# Designing a nanobody against a Parabacteroides DUF4248 protein

This site on the DUF4248 domain-containing protein from Parabacteroides poses a mixed chemical problem. Its helices and loops present aromatic rings, charges of both signs and exposed backbone, so a binder has to cover nonpolar surface without stranding the polar groups beside it.

Target sequence: MEETRNYTRVWAFYELALCYFPESTPKVASEKLRRWINESGNLKDKLLALDWKPGKKLLTPRQSTCIFDHLGEP

Starting nanobody (VHH): QVQLVESGGGLVQPGGSLRLSCAASGFTLRNYNVNWYRQVPGQGLEWVTSINYRGSTDYADSVKGRFTVSRDNPKSTVSLQMNSLKPEDTGVYYCMAENVRNPDDKHWGQGTQVTVSS

Structure prediction before any mutation:
């Protein structure tokens, strides 16, 4: 197996979404990840506290780490 | 048939304790993140706590230090230990399990009533 990814960086939203949903198109993966963020526990609130705004195309390292910690790494 | 079922609710005095259980049948919780919500009469759902499939936990500020969530994957259960209960903890408690690889694969329990009253 592999490989270790560098998760501590800036991510494009669609890029991170494709890690969770690699069988989807970028658009479909992004839609699924956005739904998941909205519906999973307190994840949306945690991201908003880290200055995330719905619709942003980039995630800061703290925002992406928050997602990985909450949902589990892809 | 796939089911997620809460149990352990009841009536308790302020300062008391209850332990809720969330049990899966027809599927295993191993690859699921589990969230607890509660419904207070006349209000929407309030998030209470989460435990992800790797065991990492998070808690609403209103319950930190009083509630502890844990999981037992071999038994396909998640437990919510509620200590130092207050009247404002009264509500219907729901667990929701979501698949870590498929957000459309969600299961909601039916809810269990918790009443904290003198």
């Amino acid at each position: 197996m592999e490989e270790t990814r560098n998760y501590t960086r800036v991510w494009a939203f669609y890029e991170l979404a494709l890690c969770y949903f690699p069988e989807s198109t970028p658009k479909v993966a992004s839609e699924k990840l956005r739904r998941w963020i909205n519906e999973s526990g307190n994840l949306k609130d945690k991201l908003l506290a880290l200055d995330w705004k719905p619709g942003k195309k980039l995630l800061t390292p703290r925002q992406s780490t928050c997602i990985f910690d909450h949902l589990g790494e892809p | 048939q796939v089911q997620l079922v809460e149990s352990g609710g009841g009536l308790v005095q302020p300062g008391g304790s209850l332990r809720l259980s969330c049990a899966a049948s027809g599927f295993t919780l191993r690859n699921y993140n589990v969230n607890w919500y509660r419904q207070v009469p006349g209000q929407g759902l309030e998030w209470v706590t989460s435990i992800n499939y790797r065991g990492s936990t998070d808690y609403a500020d209103s319950v930190k230090g009083r509630f502890t969530v844990s999981r037992d994957n071999p038994k396909s259960t998640v437990s919510l230990q509620m200590n130092s209960l207050k009247p404002e903890d009264t509500g219907v408690y729901y667990c929701m399990a979501e698949n870590v690889r498929n957000p459309d694969d969600k299961h909601w329990g039916q809810g269990t009533q918790v009443t904290v009253s003198s």

All structures and binding effects described here are computed predictions, not measurements. Residues are numbered sequentially along each chain, without an antibody numbering scheme. Edited residues always belong to the binder, and their contact partners to the target.

Initially, CDR2 lies along target Asp69 to Glu73, the framework meets target Gly41 and Asn42, and CDR3 covers the region around target Trp36.

## Round 1

Ser50 to Tyr and Asn52 to Tyr in CDR2 accompany Arg101 to Leu in CDR3. Ser50 grazes target Gly41 and His70, Asn52 hydrogen-bonds to the Asp69 backbone, and Arg101 skims Phe21, Glu73 and Pro74.

When these edits enter the starting design, predicted binding is greatly weakened. No reliable complex emerges, perhaps because the rings crowd a space that suits smaller side chains.

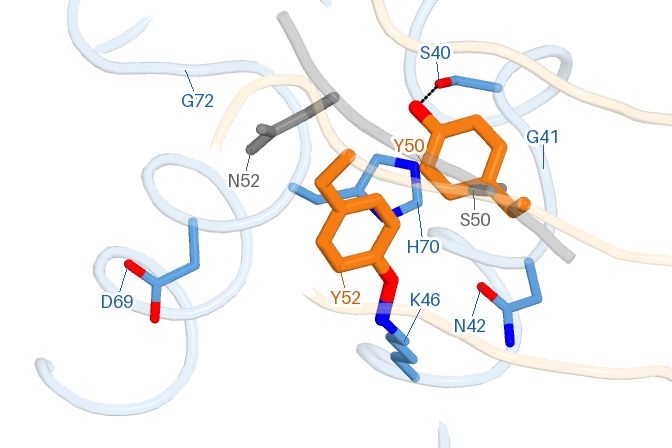
Asn52 to Tyr and Ser50 to Tyr are shown near target Gly41, Asp69 and His70, with old side chains gray, new ones orange and target residues blue. In every panel, a dashed line is a polar contact in that particular model; a bond that most other predictions lack is treated as absent in the text.

## Round 2

The edits are Asp58 to Trp in CDR2, with Glu98 to Tyr and Asn99 to Tyr in CDR3. Asp58 hydrogen-bonds to target Asn42 and pairs with Lys46, Glu98 hydrogen-bonds to Trp36 and Ser40, and Asn99 brushes Trp36.

In this variant, predicted recognition is far poorer than in the running best. Its placement is uncertain, but trading well-paired carboxylates for bulky rings is a plausible cost.

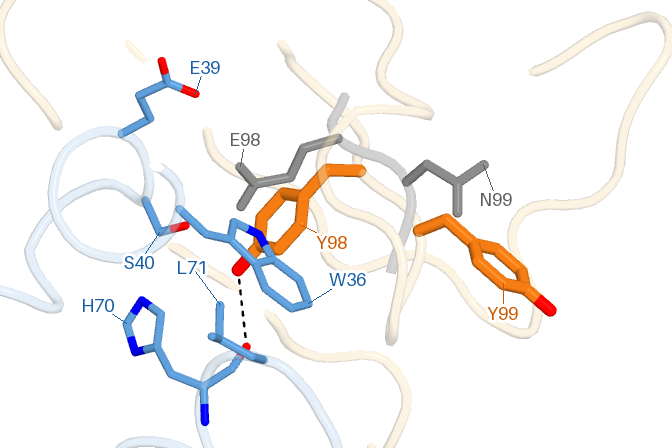
Glu98 to Tyr and Asn99 to Tyr appear beside target Trp36, Glu39 and Ser40.

## Round 3

Asn33 to Met in CDR1 joins Arg54 to Lys in CDR2 and Asp104 to Glu in CDR3. Asn33 hydrogen-bonds to the target Leu71 backbone, while Arg54 and Asp104 form salt bridges with Glu73 and Arg35, respectively.

Modelled with the target, the variant seems about equally strong, so the starting design stays. Met33 rests against His70 and Leu71, Lys54 scarcely reaches Glu73, and Glu104 keeps the Arg35 bridge. New packing may offset the lost polar contacts.

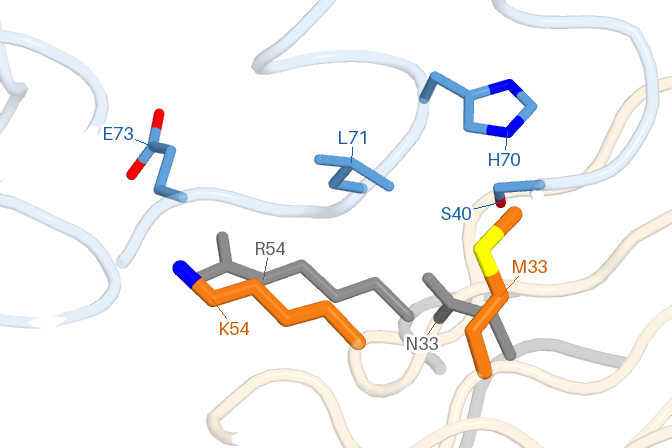
Asn33 to Met and Arg54 to Lys are drawn with target His70, Leu71 and Glu73.

## Round 4

Asn33 to Ala comes with Pro103 to Asp and Lys106 to His, both in CDR3. Asn33 bonds to the target Leu71 backbone, Pro103 lies against Phe21 and Trp36, and Lys106 forms a salt bridge with Glu39.

With these edits in the running best, computed binding falls sharply, and no dependable pose results. A carboxylate facing aromatic rings could be costly, as could losing the backbone bond and salt bridge.

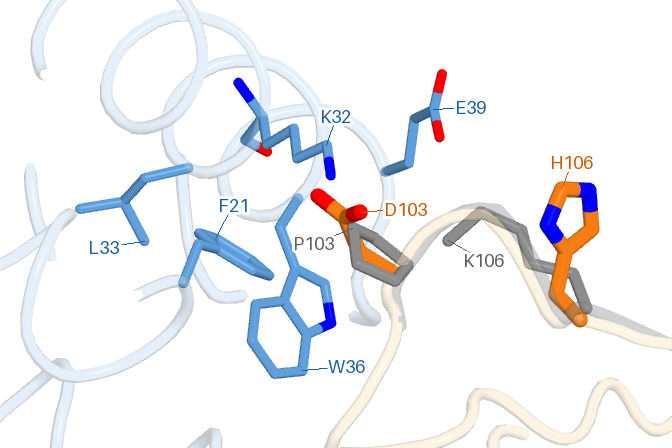
Pro103 to Asp and Lys106 to His are laid onto the earlier design's pose near target Phe21, Trp36 and Glu39.

## Round 5

This round combines Asn33 to Leu, Ser50 to Ile and Asp58 to Asn. Asn33 holds the target Leu71 backbone, Ser50 only grazes Gly41 and His70, and Asp58 engages Asn42 and Lys46.

Predicted recognition is greatly improved, and all three edits enter the running best. Leu33 nestles against Trp36, His70 and Leu71, Ile50 meets His70, and Asn58 hardly reaches Lys46. Binder Asn52 gains a bond to the His70 backbone, while Tyr37 and Glu98 lose theirs to Gly41 and Trp36, respectively. Better nonpolar coverage around His70 probably outweighs the losses, though no edit is isolated.

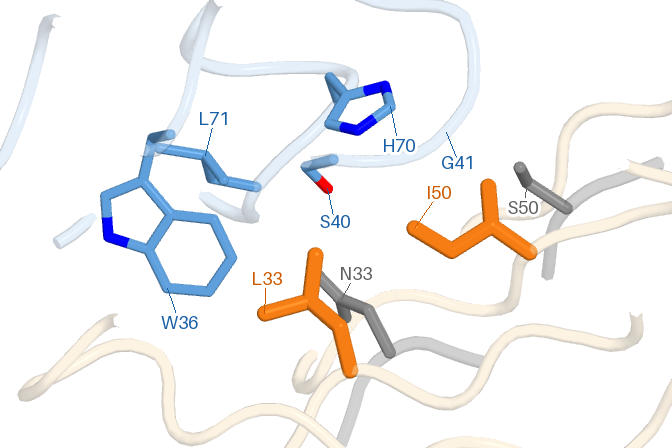
Asn33 to Leu and Ser50 to Ile appear with target Trp36, His70 and Leu71.

## Round 6

Leu33 to Asn accompanies Glu98 to Trp and Pro103 to Val. Leu33 covers target Trp36, His70 and Leu71, and Glu98 touches Trp36 and bonds to Ser40. Pro103 now sits against Phe21, Lys32, Arg35 and Trp36.

The modelled variant appears to be a weaker binder. Asn33 recovers the Leu71 backbone bond, Val103 contacts Phe21, Lys32 and Trp36, and Trp98 lies against Trp36 and Glu39 without bonding to Ser40. That missing bond may contribute, along with the loss of binder Asn52's bond to His70.

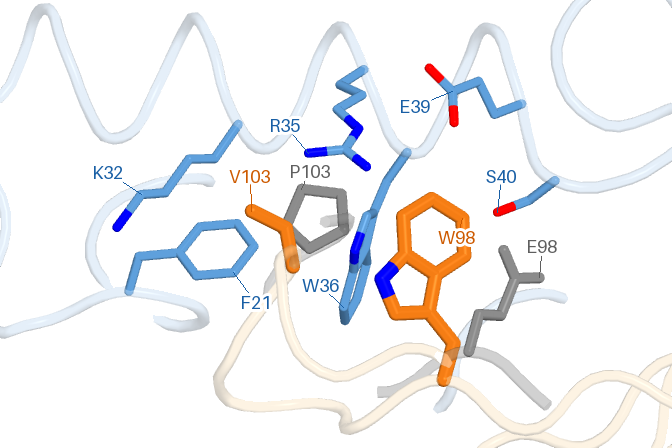
Pro103 to Val and Glu98 to Trp are shown with target Phe21, Trp36, Glu39 and Ser40.

## Round 7

Tyr53 to Asp in CDR2 joins Asn102 to Asp and Pro103 to Ala in CDR3. Tyr53 covers target Leu71 and Gly72 and bonds to the Glu73 backbone, Asn102 brushes Phe21, and Pro103 occupies the patch around Trp36.

When these edits are introduced, expected binding is much weaker. Asp53 keeps only faint contacts, Asp102 grazes Tyr20, and Ala103 no longer reaches Lys32 or Arg35. The lost packing seems to outweigh a regained salt bridge between binder Arg54 and target Glu73.

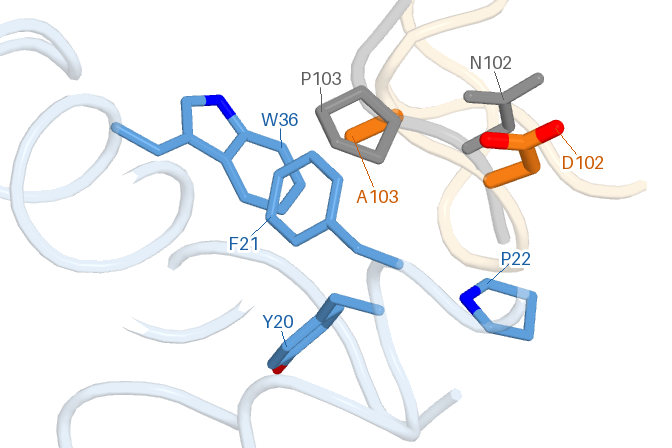
Pro103 to Ala and Asn102 to Asp appear near target Tyr20, Phe21 and Trp36, with the old binder laid onto the new pose.

## Round 8

The edits are Leu33 to Tyr, Asn52 to Ser and Glu98 to Met. Leu33 contacts target Trp36, His70 and Leu71, Asn52 bonds to the Asp69 and His70 backbone, and Glu98 bonds to Ser40.

In this variant, computed recognition is far poorer, with no trustworthy arrangement of the chains. Serine may be too short to replace the amide, and methionine cannot reproduce a carboxylate's hydrogen bonding.

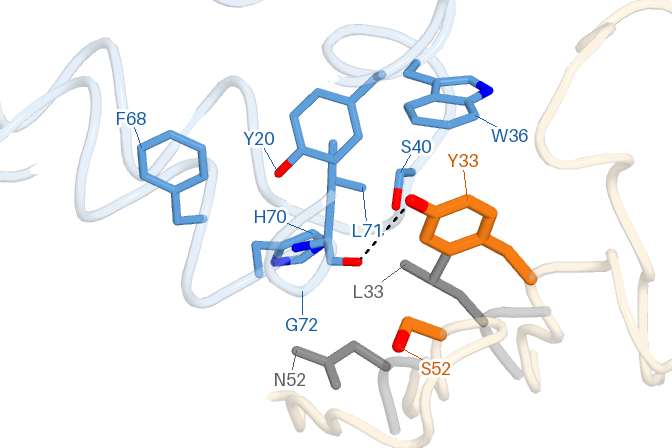
Leu33 to Tyr and Asn52 to Ser are drawn beside target Trp36, His70 and Leu71.

## Round 9

Asn35 to Ser in CDR1 accompanies Asn99 to Gln and Pro103 to Leu. The asparagines lightly touch target Gly41 and Trp36, respectively, while Pro103 contacts Phe21, Lys32, Arg35 and Trp36.

Modelled in complex, the variant looks much weaker. Ser35 and Gln99 make no lasting contact, and Leu103 keeps proline's partners. Binder Glu98 shifts its bond from Ser40 to Trp36 and CDR2 loses some packing, but these modest changes hardly explain so large a drop.

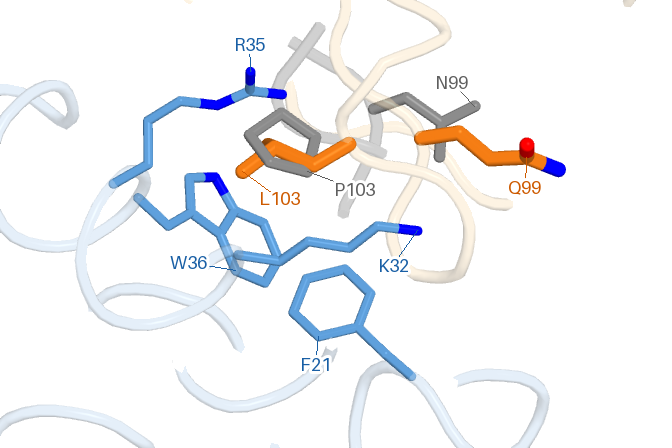
Pro103 to Leu and Asn99 to Gln appear with target Phe21, Lys32, Arg35 and Trp36.

## Round 10

Asn99 to Leu, Arg101 to Phe and Pro103 to Leu all fall in CDR3. Asn99 skims target Trp36, Arg101 skims Cys19 to Phe21, and Pro103 covers the Trp36 patch.

Introducing these edits greatly weakens predicted binding. Leu99 has no stable partner, Phe101 leans on Tyr20, and Leu103 retains the patch. The contacts do not account for the result, though a change in the loop's preferred shape might.

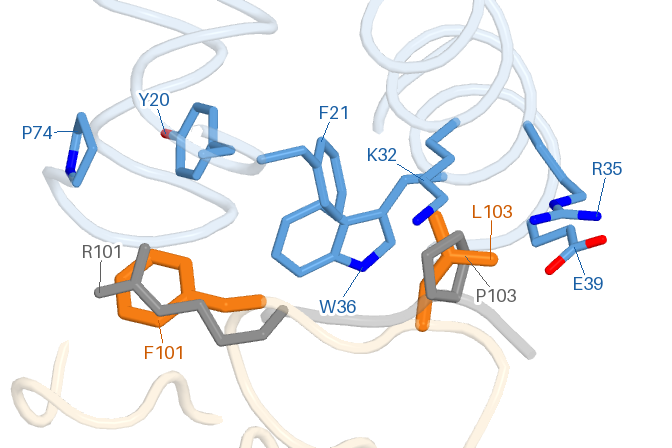
Pro103 to Leu and Arg101 to Phe are shown near target Tyr20, Phe21 and Trp36.

## Round 11

This round makes Tyr53 to His, Glu98 to Leu and Asp104 to Tyr. Tyr53 lies along target Leu71 to Glu73, Glu98 engages Trp36 and Ser40, and Asp104 pairs with Arg35.

Recognition is predicted to be far poorer than in the running best. The binder shifts, His53 and Leu98 make only glancing contacts, and Tyr104 replaces the Arg35 salt bridge with packing and a hydrogen bond. Binder Asn52 trades its Asp69 and His70 bonds for the Leu71 backbone, suggesting that CDR2 slips out of register.

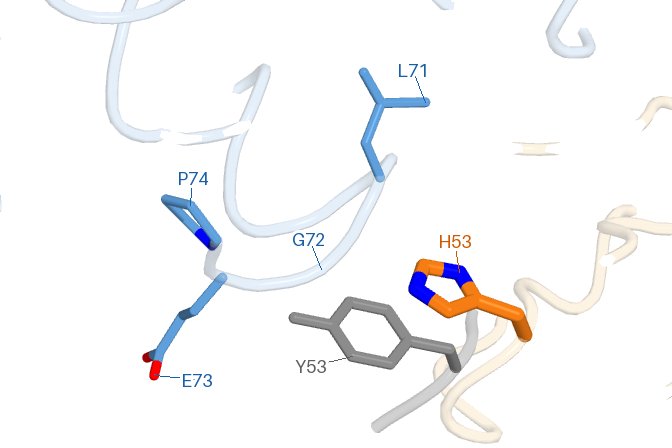
Tyr53 to His is drawn with target Leu71, Gly72, Glu73 and Pro74.

## Round 12

Arg54 to Lys joins Asn102 to Gln and Pro103 to Lys. Arg54 now rests on target Gly72 and Glu73 and bonds to the Glu73 and Pro74 backbone. Asn102 grazes Phe21, and Pro103 sits on the Trp36 patch.

The modelled variant seems a far weaker binder and finds no convincing pose. Lys103 would bring positive charge close to target Lys32 and Arg35, a likely source of repulsion.

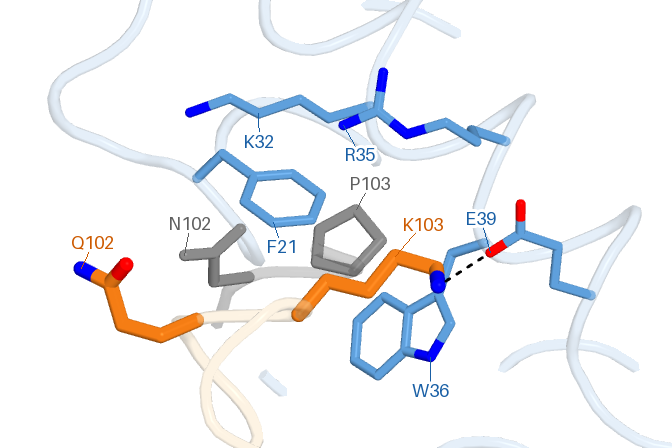
Pro103 to Lys and Asn102 to Gln appear beside target Phe21, Lys32, Arg35 and Trp36.

## Round 13

The edits are Leu33 to Phe, Glu98 to Tyr and Pro103 to Trp. All the outgoing residues touch target Trp36, and Glu98 also bonds to Ser40.

With these edits introduced, computed binding drops steeply. The complex cannot be placed reliably, possibly because the large rings compete for room around Trp36.

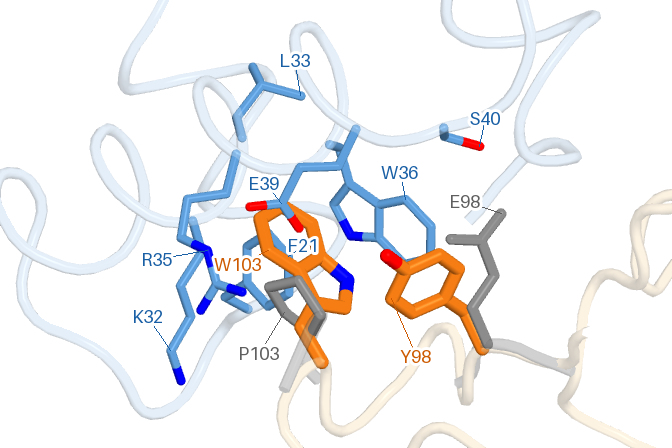
Pro103 to Trp and Glu98 to Tyr are laid onto the earlier design's pose near target Phe21, Trp36 and Ser40.

## Round 14

Glu98 to Asp comes with Asn99 to Met and Pro103 to Lys. Glu98 bonds to target Ser40, Asn99 brushes Trp36, and Pro103 contacts the patch that includes Lys32 and Arg35.

In this variant, expected recognition is far poorer, and the pose is unresolved. Aspartate keeps the charge but may lack the reach, while Lys103 would again face positive neighbors.

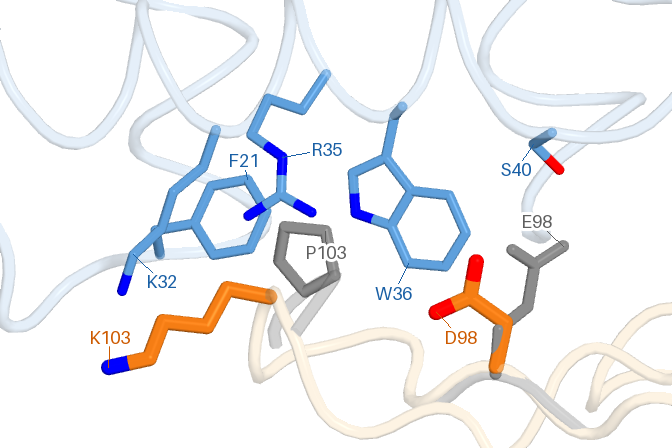
Pro103 to Lys and Glu98 to Asp are laid onto the earlier design's pose beside target Lys32, Arg35, Trp36 and Ser40.

## Round 15

Leu33 to Asn and Asn58 to Asp restore starting residues, alongside Pro103 to Val. Leu33 covers target Trp36, His70 and Leu71, Asn58 scarcely meets Lys46, and Pro103 contacts Phe21, Lys32, Arg35 and Trp36.

Modelled with the target, the variant appears to bind more strongly and becomes the running best. Asn33 bonds to the Leu71 backbone, Asp58 regains the Lys46 salt bridge, and Val103 fits against Lys32, Arg35 and Trp36. Binder Tyr37 and Glu98 recover their bonds to Gly41 and Trp36.

The round 6 variant differs only in having Asn58 and Trp98. Its weaker predicted binding suggests that Asp58, Glu98 or both matter in this setting.

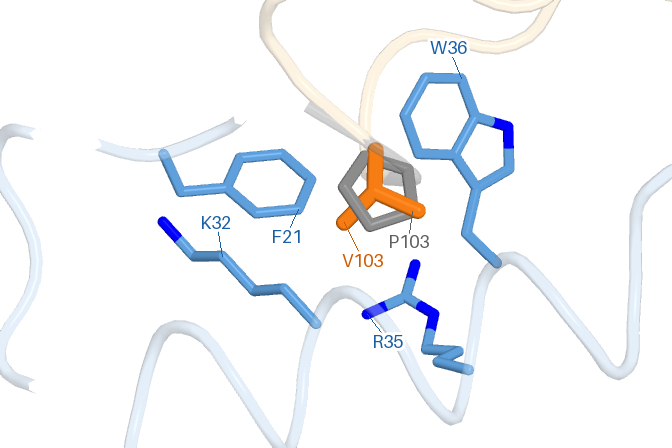
Pro103 to Val is shown with target Phe21, Lys32, Arg35 and Trp36.

## Round 16

Asn52 to Phe accompanies Arg54 to Tyr and Glu98 to Ser. Asn52 bonds to the target backbone at Asp69 and His70, Arg54 does so at Glu73 and Pro74, and Glu98 bonds to Trp36 and Ser40.

When these edits are introduced into the running best, predicted binding is greatly weakened. No credible complex forms, probably because polar anchors in CDR2 and CDR3 disappear together.

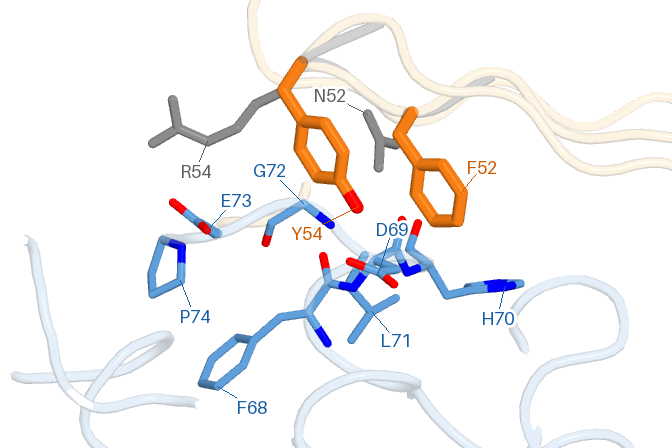
Asn52 to Phe and Arg54 to Tyr are laid onto the earlier design's pose near target Asp69, His70, Glu73 and Pro74.

## What this target wants from a binder

The best design overall comes from round 15: QVQLVESGGGLVQPGGSLRLSCAASGFTLRNYNVNWYRQVPGQGLEWVTIINYRGSTDYADSVKGRFTVSRDNPKSTVSLQMNSLKPEDTGVYYCMAENVRNVDDKHWGQGTQVTVSS

It differs from the start only by Ser50 to Ile and Pro103 to Val, whose separate contributions are untested. It is predicted to bind far better, with moderate confidence in the modelled interface.

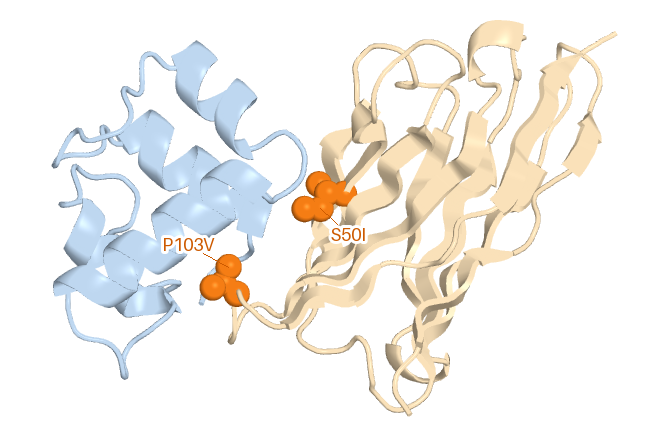
The whole final complex shows the target in pale blue and the binder in pale orange, with side chains that differ from the start as orange spheres.

Along the target's C-terminal stretch, the predictions favor hydrogen bonds to backbone from binder Asn33, Asn52, Tyr53 and Arg54, with aliphatic Ile50 against target His70. Binder position 33 also accommodates leucine or methionine. Framework aromatics Tyr37 and Trp47 cover the target's Gly41 loop.

Around target Trp36, they favor compact nonpolar side chains, binder Val100 and Val103, and a carboxylate at 98 long enough to reach both Trp36 and Ser40. Complementary charges complete the interface: binder Asp58 with target Lys46, Asp104 with Arg35, and Lys106 with Glu39.

The predictions disfavor variants that replace binder Asn52, Tyr53, Glu98 or even the lightly contacting Asn99, and those with an aromatic ring at 33 or a charged residue, alanine, leucine or tryptophan at 103. Each warning rests on combined edits, but together they point toward modest nonpolar additions that leave the polar contacts in place.